A helical minibinder for the addiction module toxin RelE

The starting design was a 69-residue minibinder that lay with its second and third helices against a mostly helical face of RelE, a toxin from Pseudomonadota.

Target sequence: MSTKNKSSGLVPRSVSWVKQFKKDYKAAAKKAKADLAALQKVMQMIERRETLPPEFRDHPLTGRYPRRDGDTNCRECHVGNDWLLIYRFPDDGTVEFVRTGTHSDLFG

Starting design: QKKKKKGKSKADKEKEKEFKDLLKFLKEIYKELYEELKKEKSSSLKAFLYFIYEIYRDVLEEYEEFKKQ

From the binder's second helix, Leu22, Phe25 and Ile29 rested on the target between Ala29 and Gln40, while Glu36 reached target Gln44 and Arg48. From its third helix, Phe48, Phe51, Ile52 and Ile55 covered a patch that included target Val15, Trp17, Phe21, Tyr25 and Met43. Binder Glu54, Asp58 and Glu62 formed salt bridges with target Lys22, Lys26 and Lys30.

All structures and binding outcomes here were computed, and none was measured. Each variant was made from, and compared with, the best design so far, called the template.

Variant 1. In simulations of the complex, mutating leucine 22 to isoleucine and phenylalanine 48 to alanine gave predicted binding about as favorable as the template's. Ile22 kept target Lys30 but lost Ala29. Ala48 gave up the ring's packing on target Val15, Met43, Gln44, Glu47 and Phe97, and only grazed Gln40. The binder shifted, and new hydrogen bonds from its Ser42 and the backbone of its Ser43 to target Glu47 may have compensated. The template was kept.

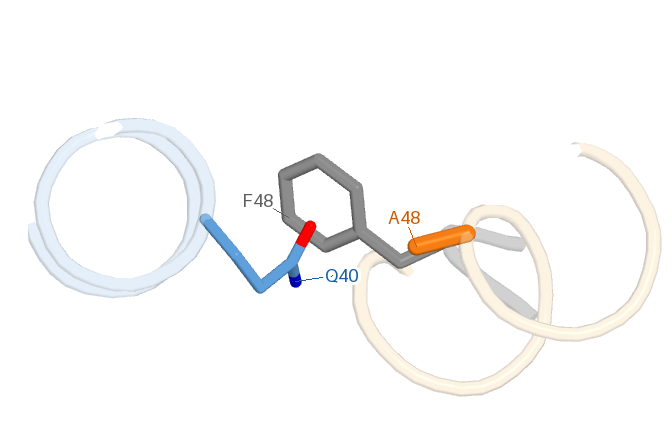
Phenylalanine 48 to alanine near target Gln40, with the old binder laid onto the new pose; old side chains are gray, new ones orange and target residues blue. Each close-up shows one of several predicted models, with close polar atoms joined by dashes; a bond that most other predictions lack is treated as absent in the text.

Variant 2. After mutation of glutamate 54 to aspartate, predicted affinity was roughly maintained. The shorter side chain still formed the salt bridge to target Lys22 and also packed against it, suggesting that either acid could reach this lysine. The template stayed as it was.

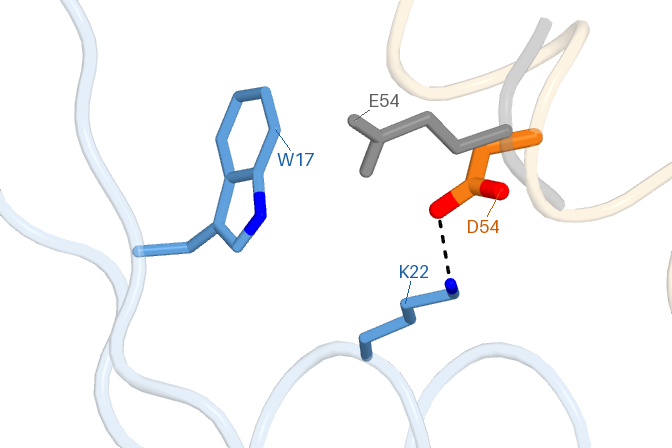
Glutamate 54 to aspartate, with target Trp17 and Lys22.

Variant 3. For aspartate 58 to asparagine with glutamate 62 to leucine, the predicted binding outlook was strongly negative. The two acids had paired with target Lys22, Lys26 and Lys30, and both replacements were uncharged. The model found no reliable placement for the variant, so lost charge pairing was a plausible but unconfirmed cause.

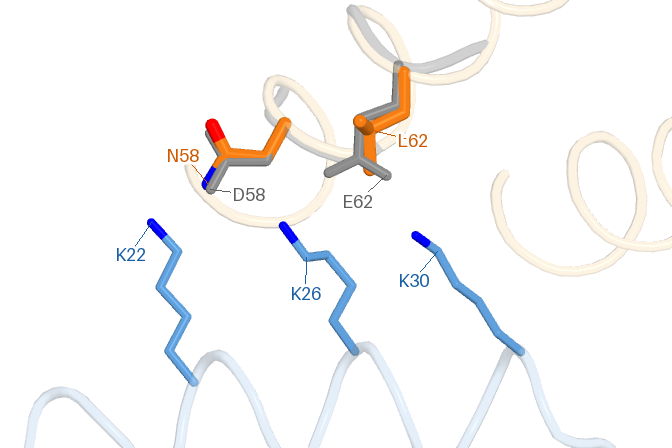
Aspartate 58 to asparagine and glutamate 62 to leucine, laid onto the template's pose, with target Lys22, Lys26 and Lys30.

Variant 4. Mutating alanine 47 to proline and glutamate 62 to methionine weakened predicted binding. Ala47 had only brushed target Val15 and Trp17, but proline tends to disrupt a helix, and methionine could not replace the salt bridges to target Lys26 and Lys30. The pose was uncertain, and either mutation could have been responsible.

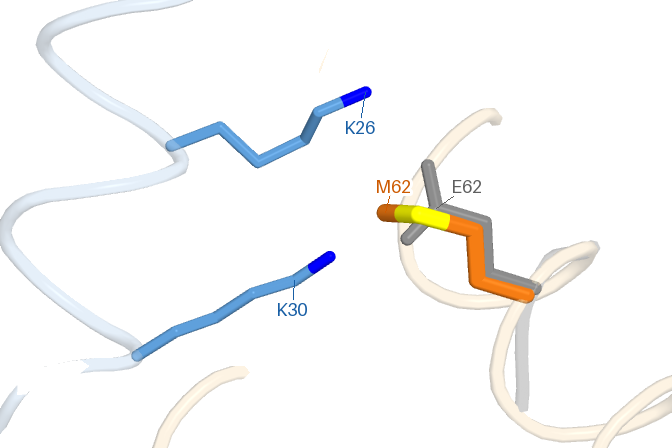
Glutamate 62 to methionine, laid onto the template's pose, with target Lys26 and Lys30.

Variant 5. The valine 59 to asparagine variant was predicted to bind less favorably than the template, with no dependable pose. Val59 had packed on target Lys26. A lysine has a long hydrocarbon stem beneath its charged tip, which probably suited valine better than a polar amide.

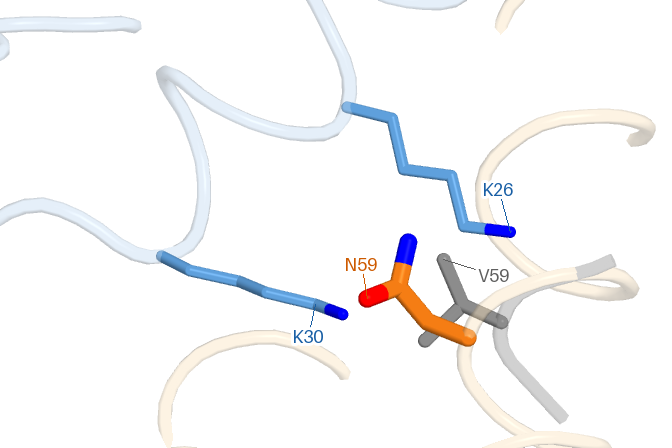
Valine 59 to asparagine, with target Lys26 and Lys30.

Variant 6. With leucine 22 mutated to valine and glutamate 62 to tryptophan, expected affinity decreased. Leu22 had lain on target Ala29 and Lys30, and the new contacts could not be modelled with confidence. Tryptophan again removed the charge facing target Lys26 and Lys30, a likely cost, though its effect was not separated from the valine's.

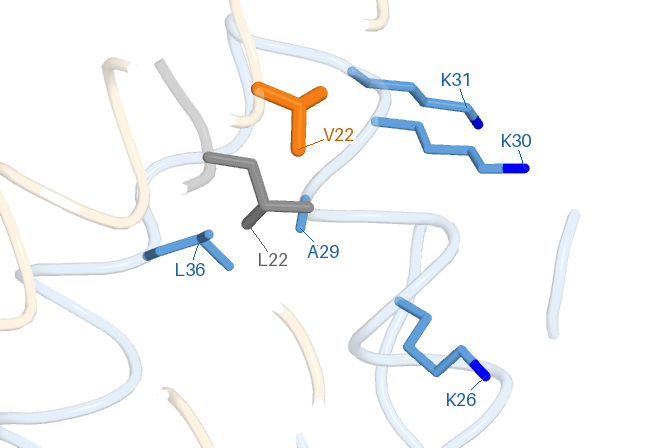
Leucine 22 to valine, with target Lys26, Ala29, Lys30, Lys31 and Leu36.

Variant 7. Phenylalanine 51 to histidine with glutamate 54 to arginine had a much poorer predicted outlook, and the binder's placement was unresolved. Phe51 had nestled among target Trp17, Phe21, Lys22 and Tyr25, a largely aromatic site less suited to a small polar ring. Arginine put a positive charge where an acid had paired with target Lys22. Both may have hurt.

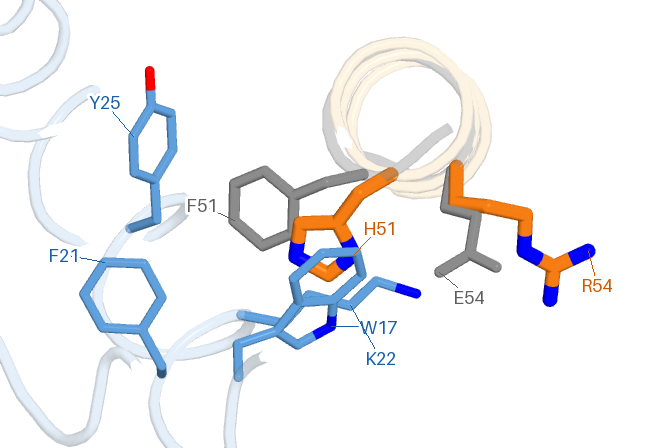
Phenylalanine 51 to histidine and glutamate 54 to arginine, laid onto the template's pose, with target Trp17, Phe21, Lys22 and Tyr25.

Variant 8. Mutating lysine 15 to glutamate and glutamate 36 to glutamine strengthened predicted binding. Binder position 15 had no stable contact with the target in either form. Gln36 kept the hydrogen bond to target Gln44 and replaced the salt bridge to Arg48 with a hydrogen bond, so a neutral amide could serve both partners. The contacts did not show which mutation brought the gain. Both were carried forward in the new template.

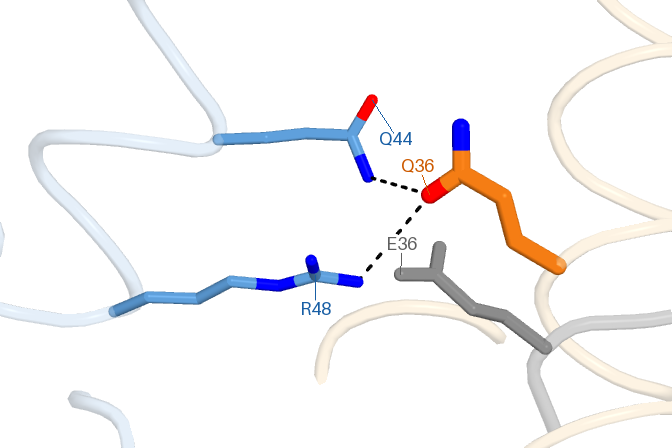
Glutamate 36 to glutamine, with target Gln44 and Arg48.

Variant 9. The modelled complex with glutamate 54 mutated to glutamine and valine 59 to glutamate was less favorable than the template's. Gln54 lost the salt bridge to target Lys22, while Glu59 traded packing on target Lys26 for a salt bridge to it. Elsewhere in the binder, Glu62 lost target Lys30, and Glu40 paired with target Arg48 as Gln36 let go of it. The new charge pairs apparently did not cover the losses.

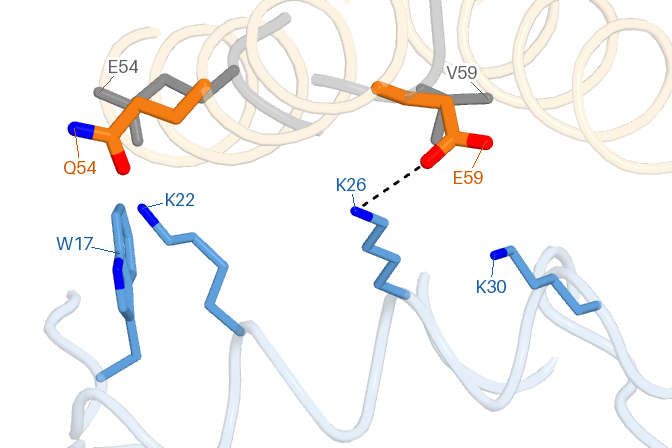
Glutamate 54 to glutamine and valine 59 to glutamate, with target Trp17, Lys22, Lys26 and Lys30.

Variant 10. Following mutation of leucine 33 to arginine and phenylalanine 48 to tyrosine, predicted affinity fell sharply. Arg33 exchanged packing on target Gln40 for a salt bridge to Glu47. Tyr48 hydrogen-bonded to target Gln40 and packed on Trp17 and Met43, but left Val15, Gln44, Glu47 and Phe97. Binder Ser44 also lost its hydrogen bond to target Glu47. The new polar contacts seemed a poor substitute for the old fit.

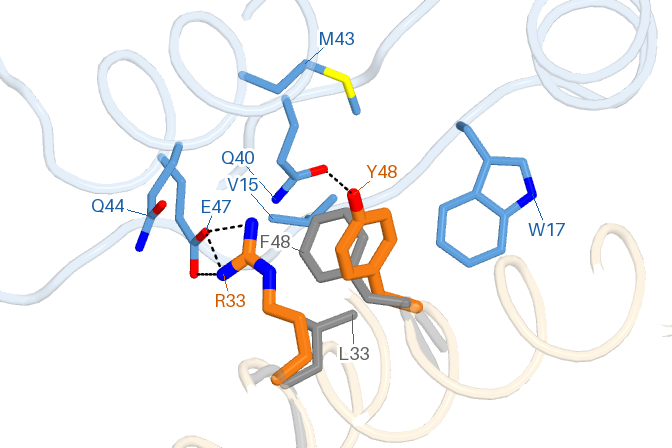
Leucine 33 to arginine and phenylalanine 48 to tyrosine, with target Gln40, Met43 and Glu47 and the old binder laid onto the new pose.

Variant 11. For leucine 33 to arginine alone, the computed binding outlook was negative. Arg33 again reached target Glu47, but the binder moved, its Gln36 losing target Gln44 and Arg48 and its Ile29 losing target Leu36. One salt bridge thus appeared to cost several established contacts. The drop was smaller than in variant 10, suggesting that the tyrosine had added to that loss.

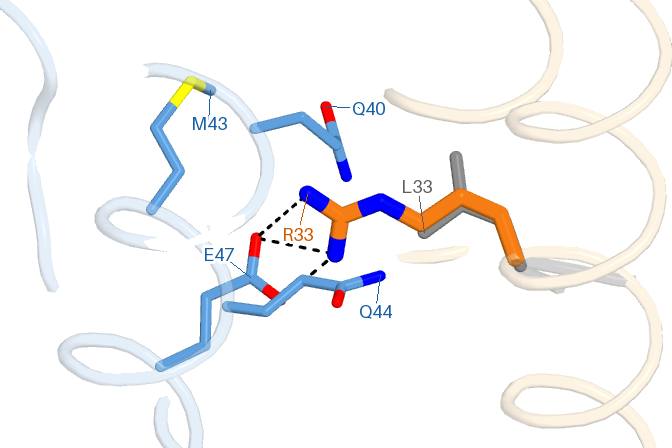
Leucine 33 to arginine, with target Gln40, Met43, Gln44 and Glu47 and the old binder laid onto the new pose.

Variant 12. Mutating phenylalanines 48 and 51 both to leucine weakened modelled binding. Leu48 made only glancing contact with target Gln40 and Met43. Leu51 held on to target Trp17, Lys22 and Tyr25 but no longer reached Phe21. Both side chains were still hydrophobic, so the lost size and flat shape of the rings probably mattered.

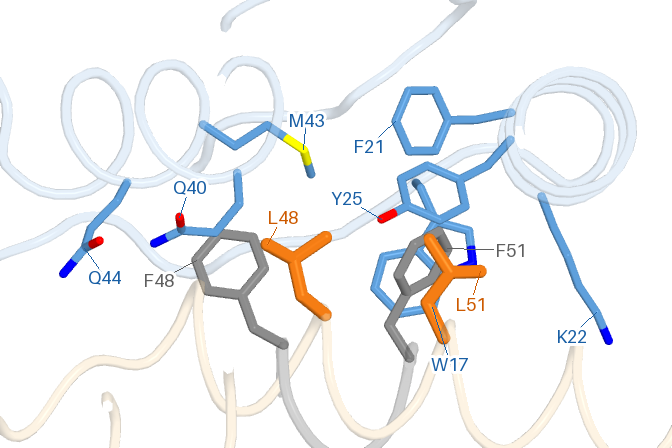
Phenylalanines 48 and 51 to leucine, with target Trp17, Phe21, Tyr25, Gln40 and Met43.

Variant 13. The variant with leucine 33 mutated to phenylalanine and glutamate 62 to lysine was predicted to bind far less favorably and had no trustworthy pose. The ring may have been too bulky where leucine had met target Gln40, and Lys62 would be expected to repel target Lys26 and Lys30. The two effects could not be told apart.

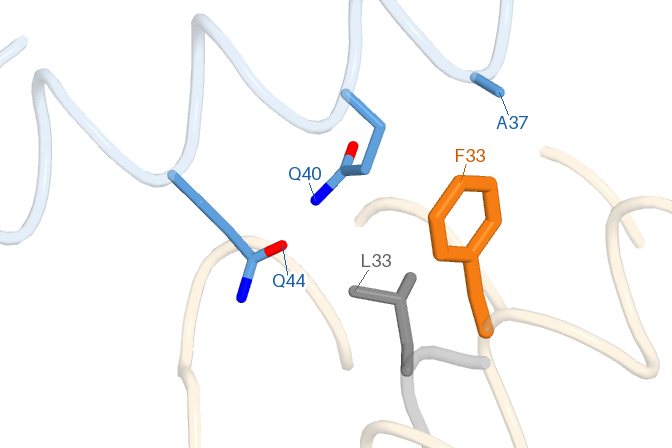
Leucine 33 to phenylalanine, with target Ala37, Gln40 and Gln44.

Variant 14. After glutamine 36 to glycine and phenylalanine 48 to glutamine, computed affinity decreased. Glycine had no side chain to hydrogen-bond to target Gln44 and Arg48, and Gln48 merely skimmed the surface around target Met43 that the ring had covered. Binder Glu40 picked up target Arg48, apparently without making up the difference.

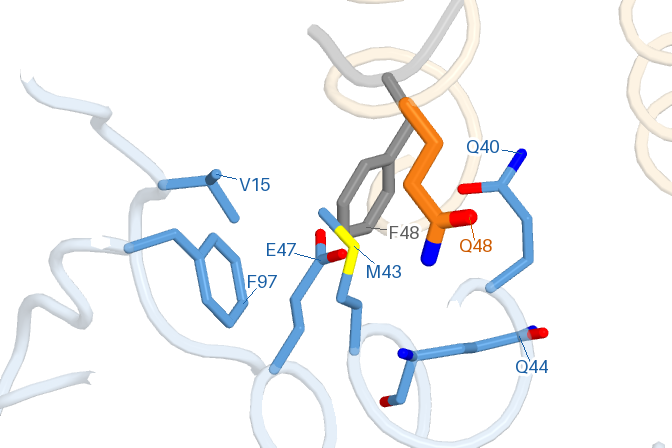
Phenylalanine 48 to glutamine, with target Val15, Gln40, Met43, Gln44, Glu47 and Phe97.

Variant 15. The predicted outlook for leucine 26 to methionine with phenylalanine 51 to leucine was unfavorable. Leu26 had just reached target Tyr25, and Met26 made no lasting contact. Leu51 lost target Phe21 and Tyr25, while binder Ile55 and Asp58 both lost target Lys22. As in variant 12, leucine seemed to underfill the aromatic site, though it was never tested alone.

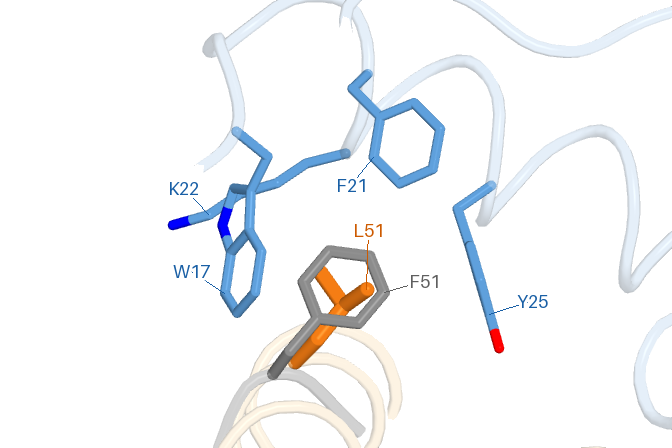
Phenylalanine 51 to leucine, with target Trp17, Phe21, Lys22 and Tyr25.

Variant 16. Mutating alanine 47 to lysine and aspartate 58 to glutamate greatly strengthened predicted binding. The longer Glu58 formed salt bridges to both target Lys22 and Lys26, where aspartate had reached only Lys22. Lys47 lightly touched target Val15 and Trp17. Binder Glu40 took over target Arg48 from Gln36, and packing along the binder's second helix rearranged. The added reach of Glu58 was a plausible explanation, but neither mutation was isolated. Both entered the template.

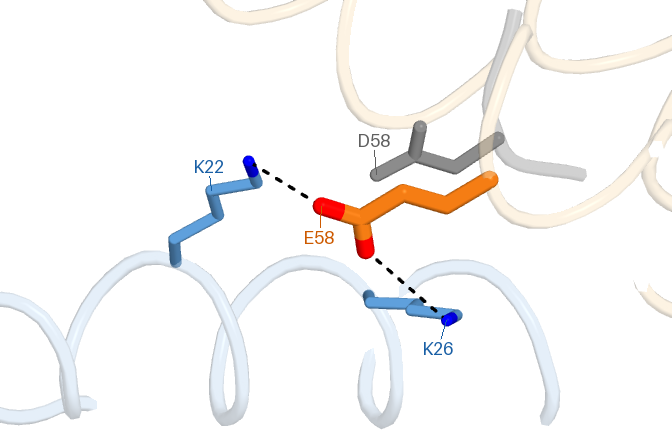
Aspartate 58 to glutamate, with target Lys22 and Lys26.

Variant 17. In simulations, the leucine 26 to phenylalanine variant was predicted to bind far less favorably than the template. Leucine had only grazed target Ala29, whereas the ring packed on target Tyr25, Lys26 and Ala29. The added contacts did not explain the loss, although a bulky ring may have strained the fit between the helices.

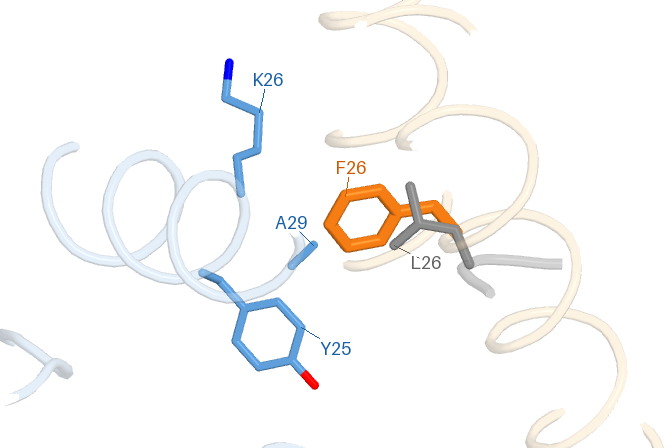
Leucine 26 to phenylalanine, with target Tyr25, Lys26 and Ala29.

Variant 18. With glutamate 40 mutated to leucine and phenylalanine 48 to asparagine, predicted affinity dropped steeply. Leu40, in a binder loop, lost the salt bridge to target Arg48. Asn48 hydrogen-bonded to target Gln40 but gave up the ring's packing, which in this template involved target Tyr25, Gln40 and Met43. Binder Ile55 also slipped off target Tyr25. Losing a charge pair and hydrophobic cover together probably accounted for the fall.

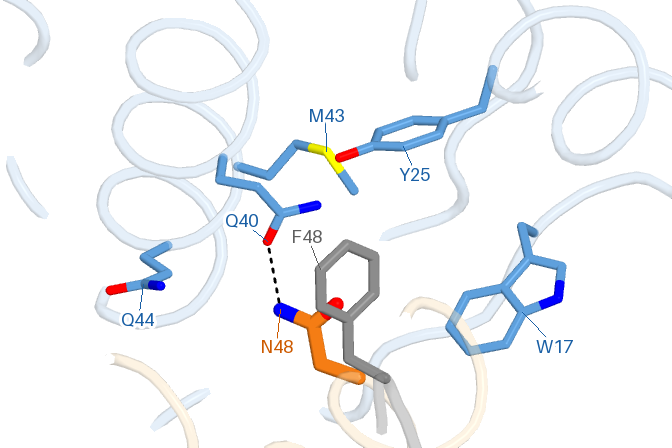
Phenylalanine 48 to asparagine, with target Trp17, Tyr25, Gln40, Met43 and Gln44.

Variant 19. For leucine 22 to glycine, the predicted binding outlook was positive. Gly22 only brushed target Ala29 and Lys30, on which leucine had packed. Binder Leu26 now packed on target Ala29 and binder Ile29 on target Leu36 and Gln40, while binder Phe25 lost target Ala29, Lys33 and Leu36. Removing the side chain may have let the helix settle differently, even though glycine usually destabilizes helices. The mutation was kept.

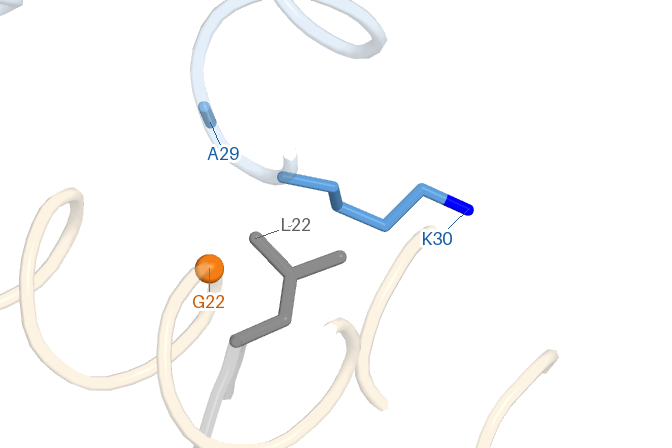
Leucine 22 to glycine, with target Ala29 and Lys30.

Variant 19 was the best design overall, with a confidently modelled interface and predicted binding far better than the start's. It carried lysine 15 to glutamate, leucine 22 to glycine, glutamate 36 to glutamine, alanine 47 to lysine and aspartate 58 to glutamate.

Final design: QKKKKKGKSKADKEEEKEFKDGLKFLKEIYKELYEQLKKEKSSSLKKFLYFIYEIYREVLEEYEEFKKQ

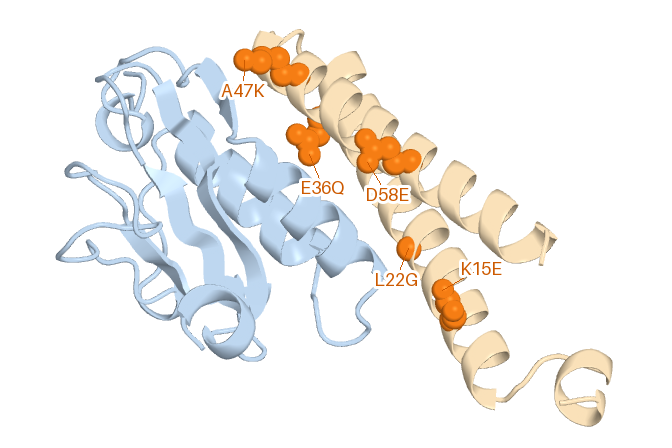
The final complex, with the target pale blue, the binder pale orange and side chains that differ from the start as orange spheres.

The predictions favored a hydrophobic center on the binder's third helix. Phe51 sat among target Trp17, Phe21, Lys22 and Tyr25, with binder Ile52 and Ile55 alongside and Phe48 on target Val15, Gln44 and Phe97. Variants replacing either ring, always alongside another mutation, fared worse, except for the one with alanine 48, which shifted its pose and held level.

Facing target Lys22, Lys26 and Lys30, the predictions favored acids at binder positions 54, 58 and 62, with nonpolar Val59 against the lysine stems. Either acid served at 54, and the best design had the longer glutamate at 58. Every variant that neutralized or reversed one of these charges did worse, though each also carried a second mutation.

On the binder's second helix, the favored arrangement had glycine at 22, aliphatic side chains at 26, 29 and 33 against target Ala29, Leu36, Ala37 and Gln40, and glutamine at 36 for target Gln44 and Arg48. At the start of the third helix, binder Ser44 and Lys47 hydrogen-bonded to the backbone of target Arg13 and Val15. The clearest things to avoid, each predicted to weaken binding on its own, were phenylalanine at binder position 26, arginine at 33 and asparagine at 59.